# Shaping a minibinder for ComGG

A tryptophan in a loop near the end of the target chain is the most distinctive residue of this site, which also takes in a helical face rich in tyrosine and histidine. The target is ComG operon protein 7 (ComGG) from *Aureibacillus halotolerans*, and the binder has 93 residues.

Target sequence: MSEERMIYLDQLLHYGAAYTVHLIQKEQTEEQRWPEESWKETMTFDEGTITSTIEPDASELLQVTIKAEGHHEEWARAHFSYDIELEKVIEWRAY

Starting binder: NLKEKVKKAIEEALGVKVKLLSPEYFEDEDEPGRRLYAILFEDEDGKIRFIAAVYDKDKGEFERYPELKDNKLKMIDEDDIPEEILEIFELLI

Modelled complex:
């Protein structure tokens, strides 16, 4: 995988993460509830696909996995926790 | 607050009204002090825009930032970062 494609996949991961945080915050504001089951979102671009999976864990934590799939069977993945009370991303890790 | 300051700065830089969705930052545990700041917003047409910049605390400078426009993510070299965009990210530091 070229350096440019790795950078592009990393940027898709961060876009997916930012968008997923937005969706979590929107759900909190509109429903005043958290998902009780896993929640999945998929976004498609010309250059690839982002899939986010949101899983409840502890009473105030959501575990989020972002997968970015590009062309040529290339992919990258990131994971982070979202702290509901602090409204903050923590423990970000990319693979 | 910070969200209102960021929203106003984006609107001034772009000359249009926007709906701020998120300023966030991400920091890999293996690279402390190197943060990606991300700003997600809706433009006046309801299209989602994404701008980001990587700040390296040890160098005290921004590196690469992507821009999402028209469903394409575009790399922008740090030498090509518009001053108005840099000023927005400087609010987040």
């Amino acid at each position: 995988m070229s350096e440019e494609r790795m950078i592009y996949l990393d940027q898709l991961l961060h876009y997916g993460a930012a968008y997923t945080v937005h969706l979590i915050q929107k759900e909190q504001t509109e429903e005043q509830r958290w998902p009780e089951e896993s929640w999945k979102e998929t976004m498609t671009f010309d250059e690839g696909t982002i899939t986010s999976t949101i899983e409840p864990d502890a009473s105030e934590l959501l575990q989020v996995t972002i997968k970015a799939e590009g062309h040529h069977e290339e992919w990258a993945r990131a994971h982070f926790s979202y702290d509901i009370e602090l409204e903050k991303v923590i423990e970000w890790r990319a693979y | 607050n910070l969200k209102e300051k960021v929203k106003k700065a984006i609107e001034e830089a772009l000359g249009v009204k926007v709906k701020l969705l998120s300023p966030e930052y991400f920091e890999d545990e293996d690279e402390p002090g190197r943060r990606l700041y991300a700003i997600l917003f809706e433009d006046e047409d309801g299209k989602i825009r994404f701008i980001a910049a990587v700040y390296d605390k040890d160098k005290g400078e921004f590196e690469r930032y992507p821009e999402l426009k028209d469903n394409k993510l575009k790399m922008i070299d740090e030498d090509d970062i518009p001053e108005e965009i840099l000023e927005i990210f400087e609010l987040l530091i």

Every structure and change in binding here is computed, not measured. Each step makes substitutions in the binder and compares the result with the parent, the best design so far.

## Aspartate 28 to isoleucine, phenylalanine 50 to methionine, asparagine 71 to tyrosine, lysine 72 to arginine

Are these substitutions predicted to weaken or strengthen binding? They weaken it greatly, and the parent stays. In the parent, Asp28 rests on target Trp92, Phe50 on target His14 and Tyr15, and Asn71 on target Phe45. The variant cannot be placed reliably, so the cause is unclear.

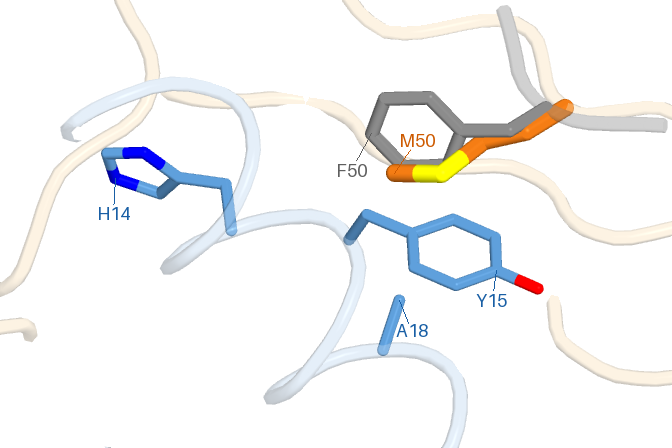
Phenylalanine 50 to methionine on the parent's pose, with the old side chain gray, the new one orange, and target His14, Tyr15 and Ala18 blue. Dashes in these pictures mark polar contacts in a single prediction; the discussion ignores those that don't recur across predictions.

## Glutamate 29 to aspartate, leucine 40 to glutamine, lysine 72 to arginine, leucine 73 to alanine

Would this variant lose grip on the target? Yes, its predicted grip loosens sharply, leaving no dependable pose. Leu40 covers target Tyr15 and Tyr19, and Leu73 covers target Tyr8, Gln11 and Leu12. Giving up both hydrophobic side chains may be costly, though neither change is isolated.

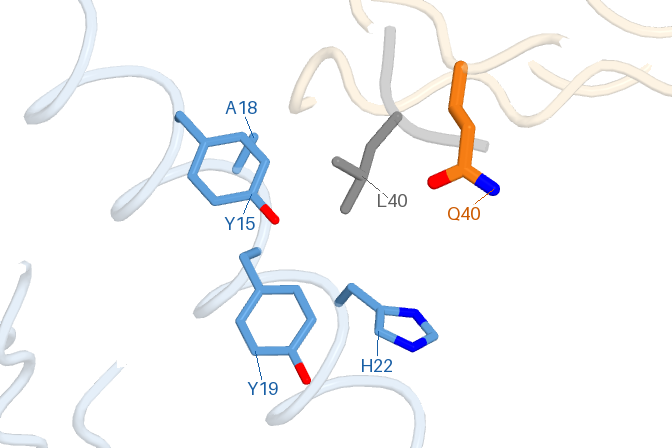
Leucine 40 to glutamine on the parent's pose, near target Tyr15, Ala18, Tyr19 and His22.

## Leucine 20 to phenylalanine

Is this an improvement or a regression in predicted binding? A large improvement, and it becomes the parent. Leu20, in the first strand, has no lasting target contact, whereas phenylalanine lies against target His22, Gln25, Lys26 and Thr29. The broad ring probably extends the interface along the helix. Binder Ser22 also gains a hydrogen bond to target His22.

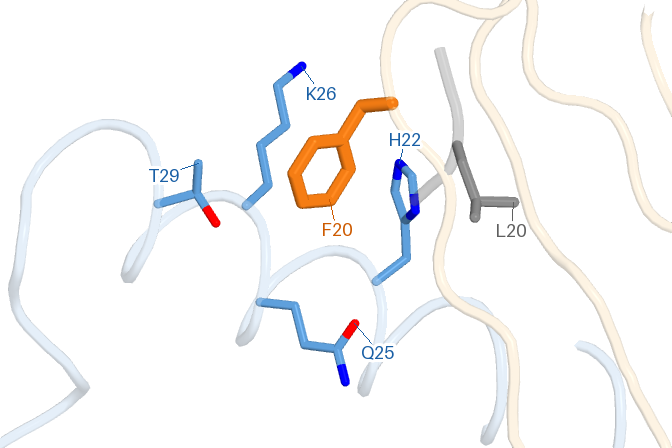
Leucine 20 to phenylalanine, near target His22, Gln25, Lys26 and Thr29.

## Tyrosine 37 to leucine

Does this leave predicted affinity intact? No, it drops steeply, and the substitution is set aside. Neither side chain in this second-strand position touches the target steadily. Binder Glu42 loses its hydrogen bond to target His22, so the effect may be indirect.

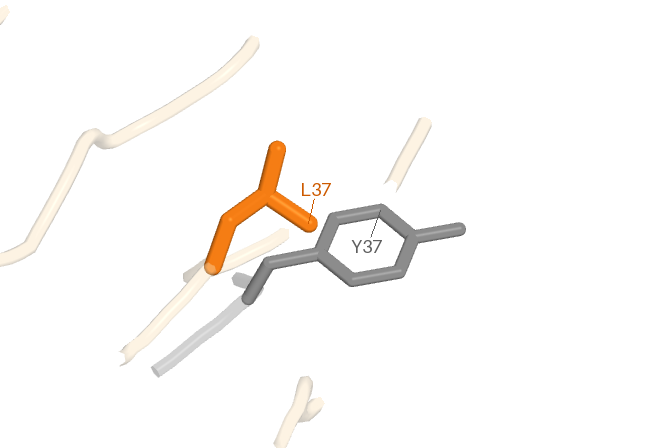
Tyrosine 37 to leucine, with no target residue close enough to draw.

## Leucine 40 to isoleucine, glutamate 42 to aspartate

Does this pair weaken or strengthen modelled binding? It strengthens it, and both are kept. Ile40 meets the same target residues as leucine: Tyr15, Ala18, Tyr19 and His22. Asp42 preserves the hydrogen bond to target His22 and the salt bridge to target Lys26. Isoleucine's branched shape suits strands, which may help, but the contacts explain little.

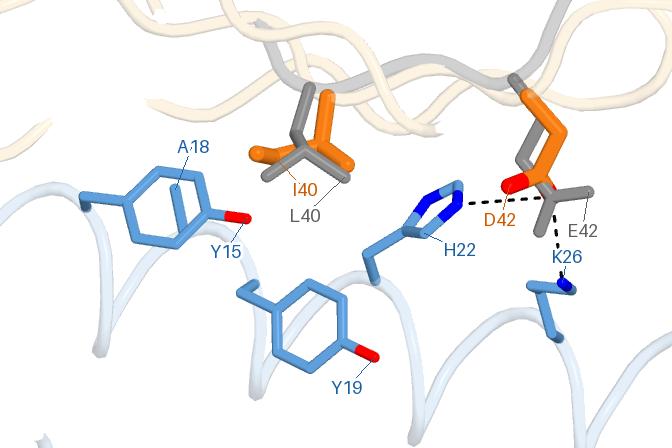
Leucine 40 to isoleucine and glutamate 42 to aspartate, near target Tyr15, Tyr19, His22 and Lys26.

## Proline 23 to leucine, glutamate 24 to leucine, tyrosine 25 to valine, glutamate 27 to lysine

Would these first-strand substitutions cost the binder grip? No, its predicted grip tightens, and all four carry forward. Glu24 and Tyr25 give up hydrogen bonds to target Val89 and Lys88, while Leu24 settles on target Ala18 and Val21, a fitting nonpolar patch. Positions 23 and 27 touch little either way.

In the following loop, binder Glu29 gains a backbone hydrogen bond with target Trp92, and binder Asp30 a salt bridge with target Arg93. The credit belongs to the set.

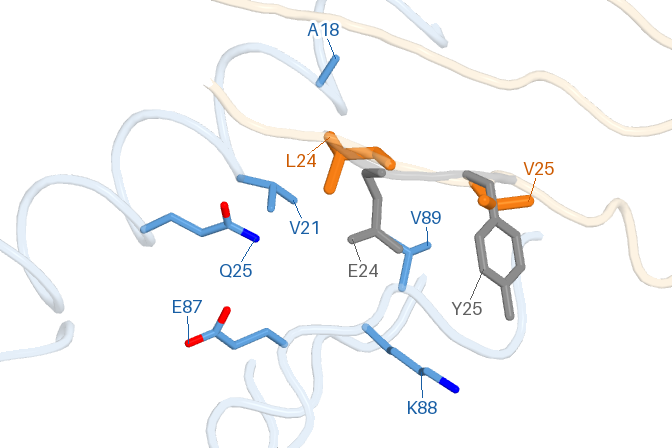
Glutamate 24 to leucine and tyrosine 25 to valine, near target Ala18, Val21, Lys88 and Val89.

## Phenylalanine 20 to asparagine

Is predicted binding better or worse than the parent's? Neither; it is on par, and Phe20 stays. Of the ring's target partners, asparagine keeps only Lys26. A small polar residue may be tolerable beside this polar stretch of helix, so the ring appears dispensable.

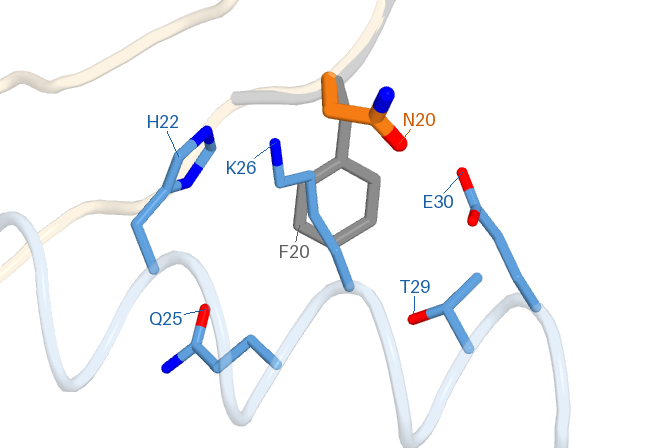
Phenylalanine 20 to asparagine, near target His22, Gln25, Lys26 and Thr29.

## Leucine 21 to arginine, asparagine 71 to methionine

Is expected affinity intact after these substitutions? No, it falls heavily, and both are dropped. In the parent, Leu21 only grazes target His22, and Asn71 leans on target Phe45 from a loop. With no trustworthy pose for the variant, contacts cannot explain the loss.

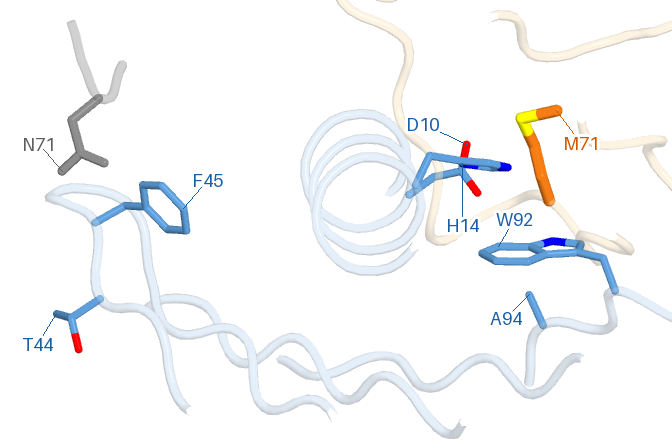
Asparagine 71 to methionine on the parent's pose, with target His14, Thr44, Phe45 and Trp92.

## Lysine 3 to tyrosine, glutamate 29 to phenylalanine, proline 66 to alanine

Do these weaken or strengthen predicted binding? They weaken it greatly, and the parent stands. The binder shifts, with Tyr3 lacking lysine's hydrogen bond to target Gln25, and Ala66 touching target Tyr15 instead of Gln11. Phe29 reaches target Trp92, but the backbone hydrogen bond there disappears, as does binder Asp30's salt bridge. The new ring may unsettle the loop.

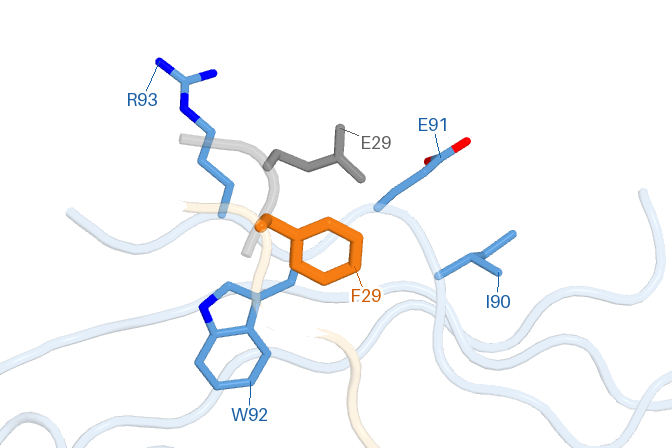
Glutamate 29 to phenylalanine, near target Glu91, Trp92 and Arg93.

## Lysine 27 to glutamate, glutamate 29 to alanine, methionine 75 to proline

Would this variant lose grip? Yes, its modelled grip loosens, so it is discarded. Position 27 loses faint contact with target Trp92, Ala29 lets go of target Glu91 and Trp92, and Pro75 leaves target Gln11. Proline also suits strands poorly, so several causes are plausible.

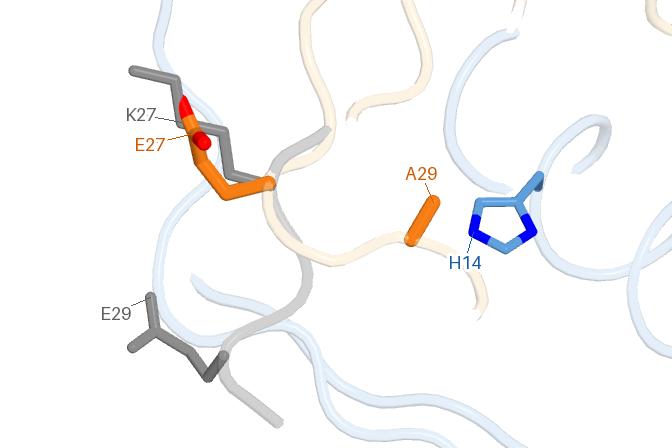
Glutamate 29 to alanine and lysine 27 to glutamate, with target His14.

## Phenylalanine 20 to leucine

Is this a predicted improvement or regression? A large regression, without a reliable pose, so Phe20 remains. Undoing the earlier substitution removes the ring from target His22, Gln25, Lys26 and Thr29. Since asparagine is tolerated, neither lost bulk nor lost hydrophobicity is a sufficient explanation.

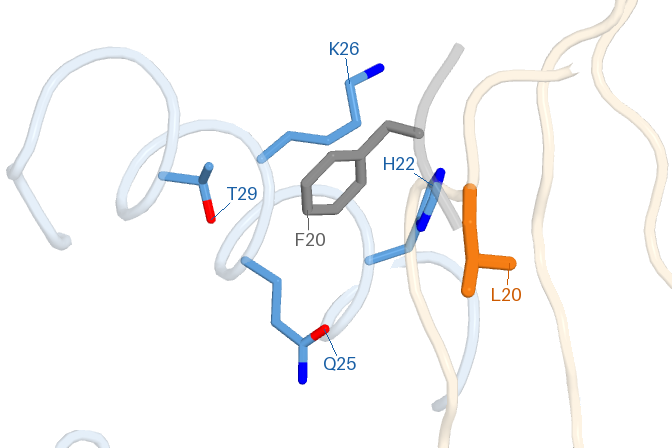
Phenylalanine 20 to leucine on the parent's pose, near target His22, Gln25, Lys26 and Thr29.

## Isoleucine 40 to asparagine

Does predicted affinity survive this substitution? No, it drops, and Ile40 stays. Asparagine still touches target Ala18 and His22 but loses Tyr19. An amide is probably a poorer partner than a hydrocarbon side chain for this largely nonpolar patch.

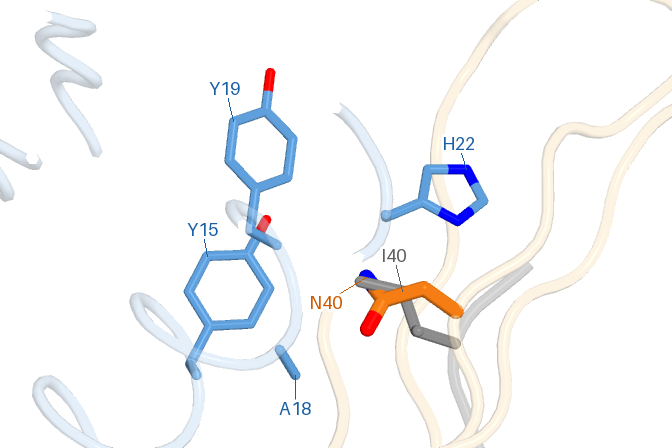
Isoleucine 40 to asparagine, near target Tyr15, Ala18, Tyr19 and His22.

## Isoleucine 40 to valine, phenylalanine 50 to leucine, arginine 64 to leucine

Is binding expected to weaken or strengthen? It weakens sharply, and none is kept. The binder sits differently: Val40 trades target Tyr19 and His22 for His14 and Tyr15, Leu50 adds target Tyr19, and Leu64 loses a faint touch on target Ile7. Shrinking two central side chains may spoil the fit.

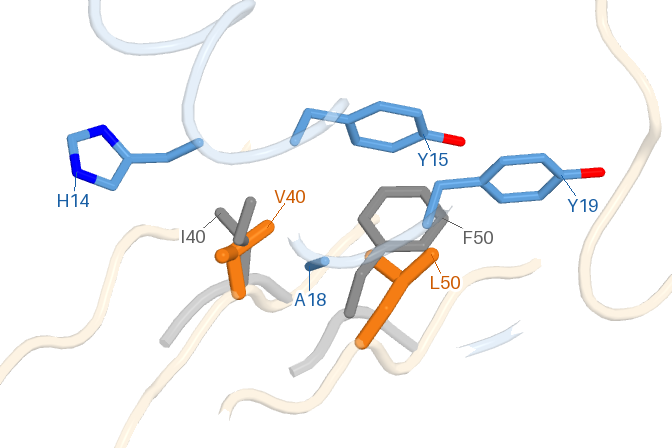
Isoleucine 40 to valine and phenylalanine 50 to leucine, near target His14, Tyr15, Ala18 and Tyr19.

## Asparagine 1 to methionine, glutamate 29 to alanine, phenylalanine 41 to tyrosine

Would these loosen the binder's hold? Yes, the predicted hold slackens, and the parent stays. Position 1 remains off the interface, and position 41 still just brushes target His22. Ala29 again loses contact with target Glu91 and the backbone bond to target Trp92, making it the likeliest cause, though it is never tested alone.

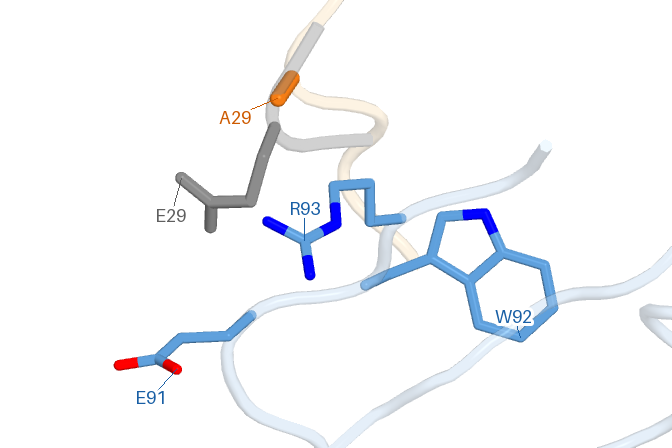
Glutamate 29 to alanine, near target Glu91, Trp92 and Arg93.

## Phenylalanine 26 to isoleucine, isoleucine 40 to leucine

Is this pair an improvement or a regression? A regression in modelled binding, so both are dropped. Phe26 spans target His14, Ala17, Ala18, Val89 and Trp92, while isoleucine reaches only His14 and Trp92. Leu40 keeps its predecessor's partners. The missing ring is the more visible loss, but either substitution could contribute.

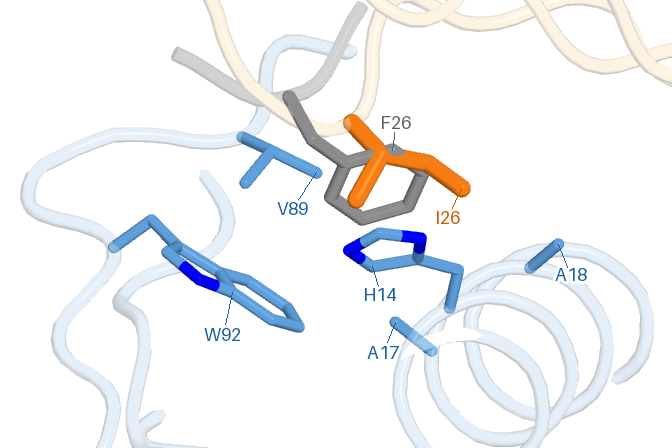
Phenylalanine 26 to isoleucine, near target His14, Ala17, Ala18, Val89 and Trp92.

## Leucine 36 to lysine, tyrosine 37 to leucine, proline 66 to arginine

Do these leave predicted affinity unchanged? No, it rises, and this becomes the parent. Leu36 and Pro66 simply rest on target His14 and Gln11, respectively. Lys36 and Arg66 keep those contacts and each forms a salt bridge with target Asp10, while Arg66 and the Leu37 backbone hydrogen-bond to target His14.

Charge pairing plausibly drives the gain, although no substitution is isolated. Leu37 fares badly alone in an earlier parent, so its effect seems to depend on context.

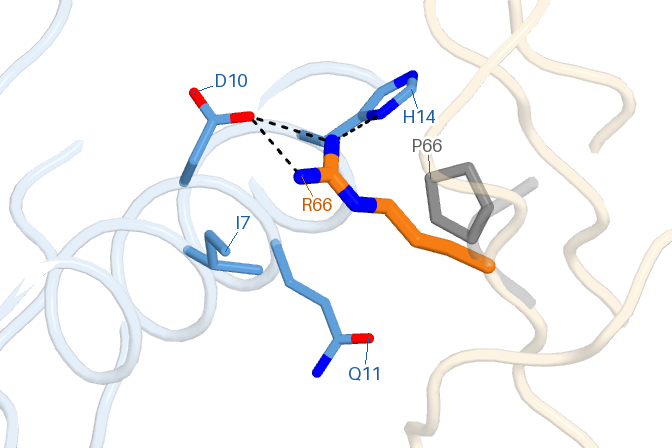
Proline 66 to arginine, near target Ile7, Asp10, Gln11 and His14.

## Leucine 24 to methionine, aspartate 42 to asparagine

Does predicted binding weaken or strengthen? Neither; it holds steady, and the parent is retained. Met24 covers target Ala18 and Val21 as leucine does. Asn42 loses the salt bridge to target Lys26 but keeps the hydrogen bond to target His22, suggesting the charge is optional.

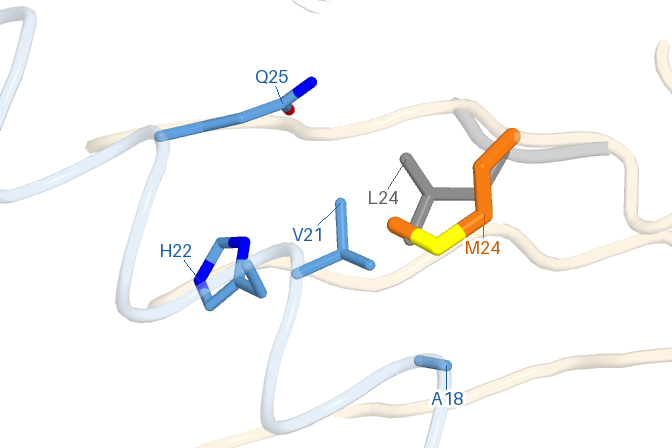
Leucine 24 to methionine, near target Ala18, Val21, His22 and Gln25.

## Aspartate 42 to glutamate, alanine 52 to glycine

Would this variant lose grip? No, its expected grip is about the same, and the parent stays. Glu42 retains aspartate's bonds to target His22 and Lys26, while Gly52 gives up most of alanine's contact with target His14. Both positions appear forgiving.

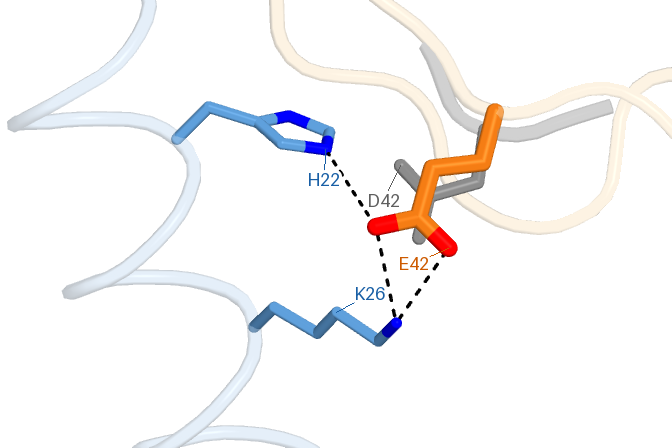
Aspartate 42 to glutamate, near target His22 and Lys26.

## What the predictions favor

The best design is the parent that introduces Lys36, Leu37 and Arg66. It is predicted to bind far better than the start, with a confidently modelled interface.

Final binder: NLKEKVKKAIEEALGVKVKFLSLLVFKDEDEPGRRKLAIIFDDEDGKIRFIAAVYDKDKGEFERYRELKDNKLKMIDEDDIPEEILEIFELLI

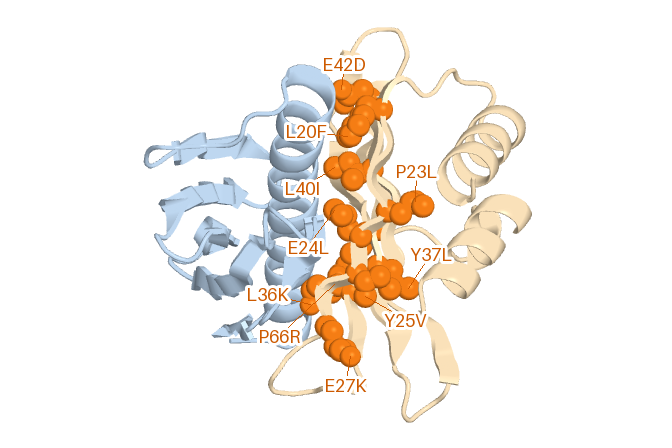
The final complex, with the target pale blue, the binder pale orange, and side chains that differ from the start as orange spheres.

The predictions favor a hydrophobic center. Binder Phe26 fits among target Ala17, Val21, Phe80, Val89 and Trp92, while binder Ile40 and Phe50 cover the helix around target Tyr15, Ala18 and Tyr19. Leucine or methionine serves at binder position 24, and binder Leu68 and Leu73 meet target Tyr15 and Phe45.

Around that center, they favor positive side chains at binder positions 36 and 66 facing target Asp10, and a hydrogen-bonding residue at 42 for target His22. Binder Glu29 and Asp30 hold the loop against target Trp92 and Arg93. Binder position 20 takes phenylalanine, or asparagine about equally well.

They disfavor leucine at binder position 20 and a polar residue at 40. On evidence from combined substitutions only, they also warn against replacing Glu29 or shrinking Phe26, Phe50 or Leu73.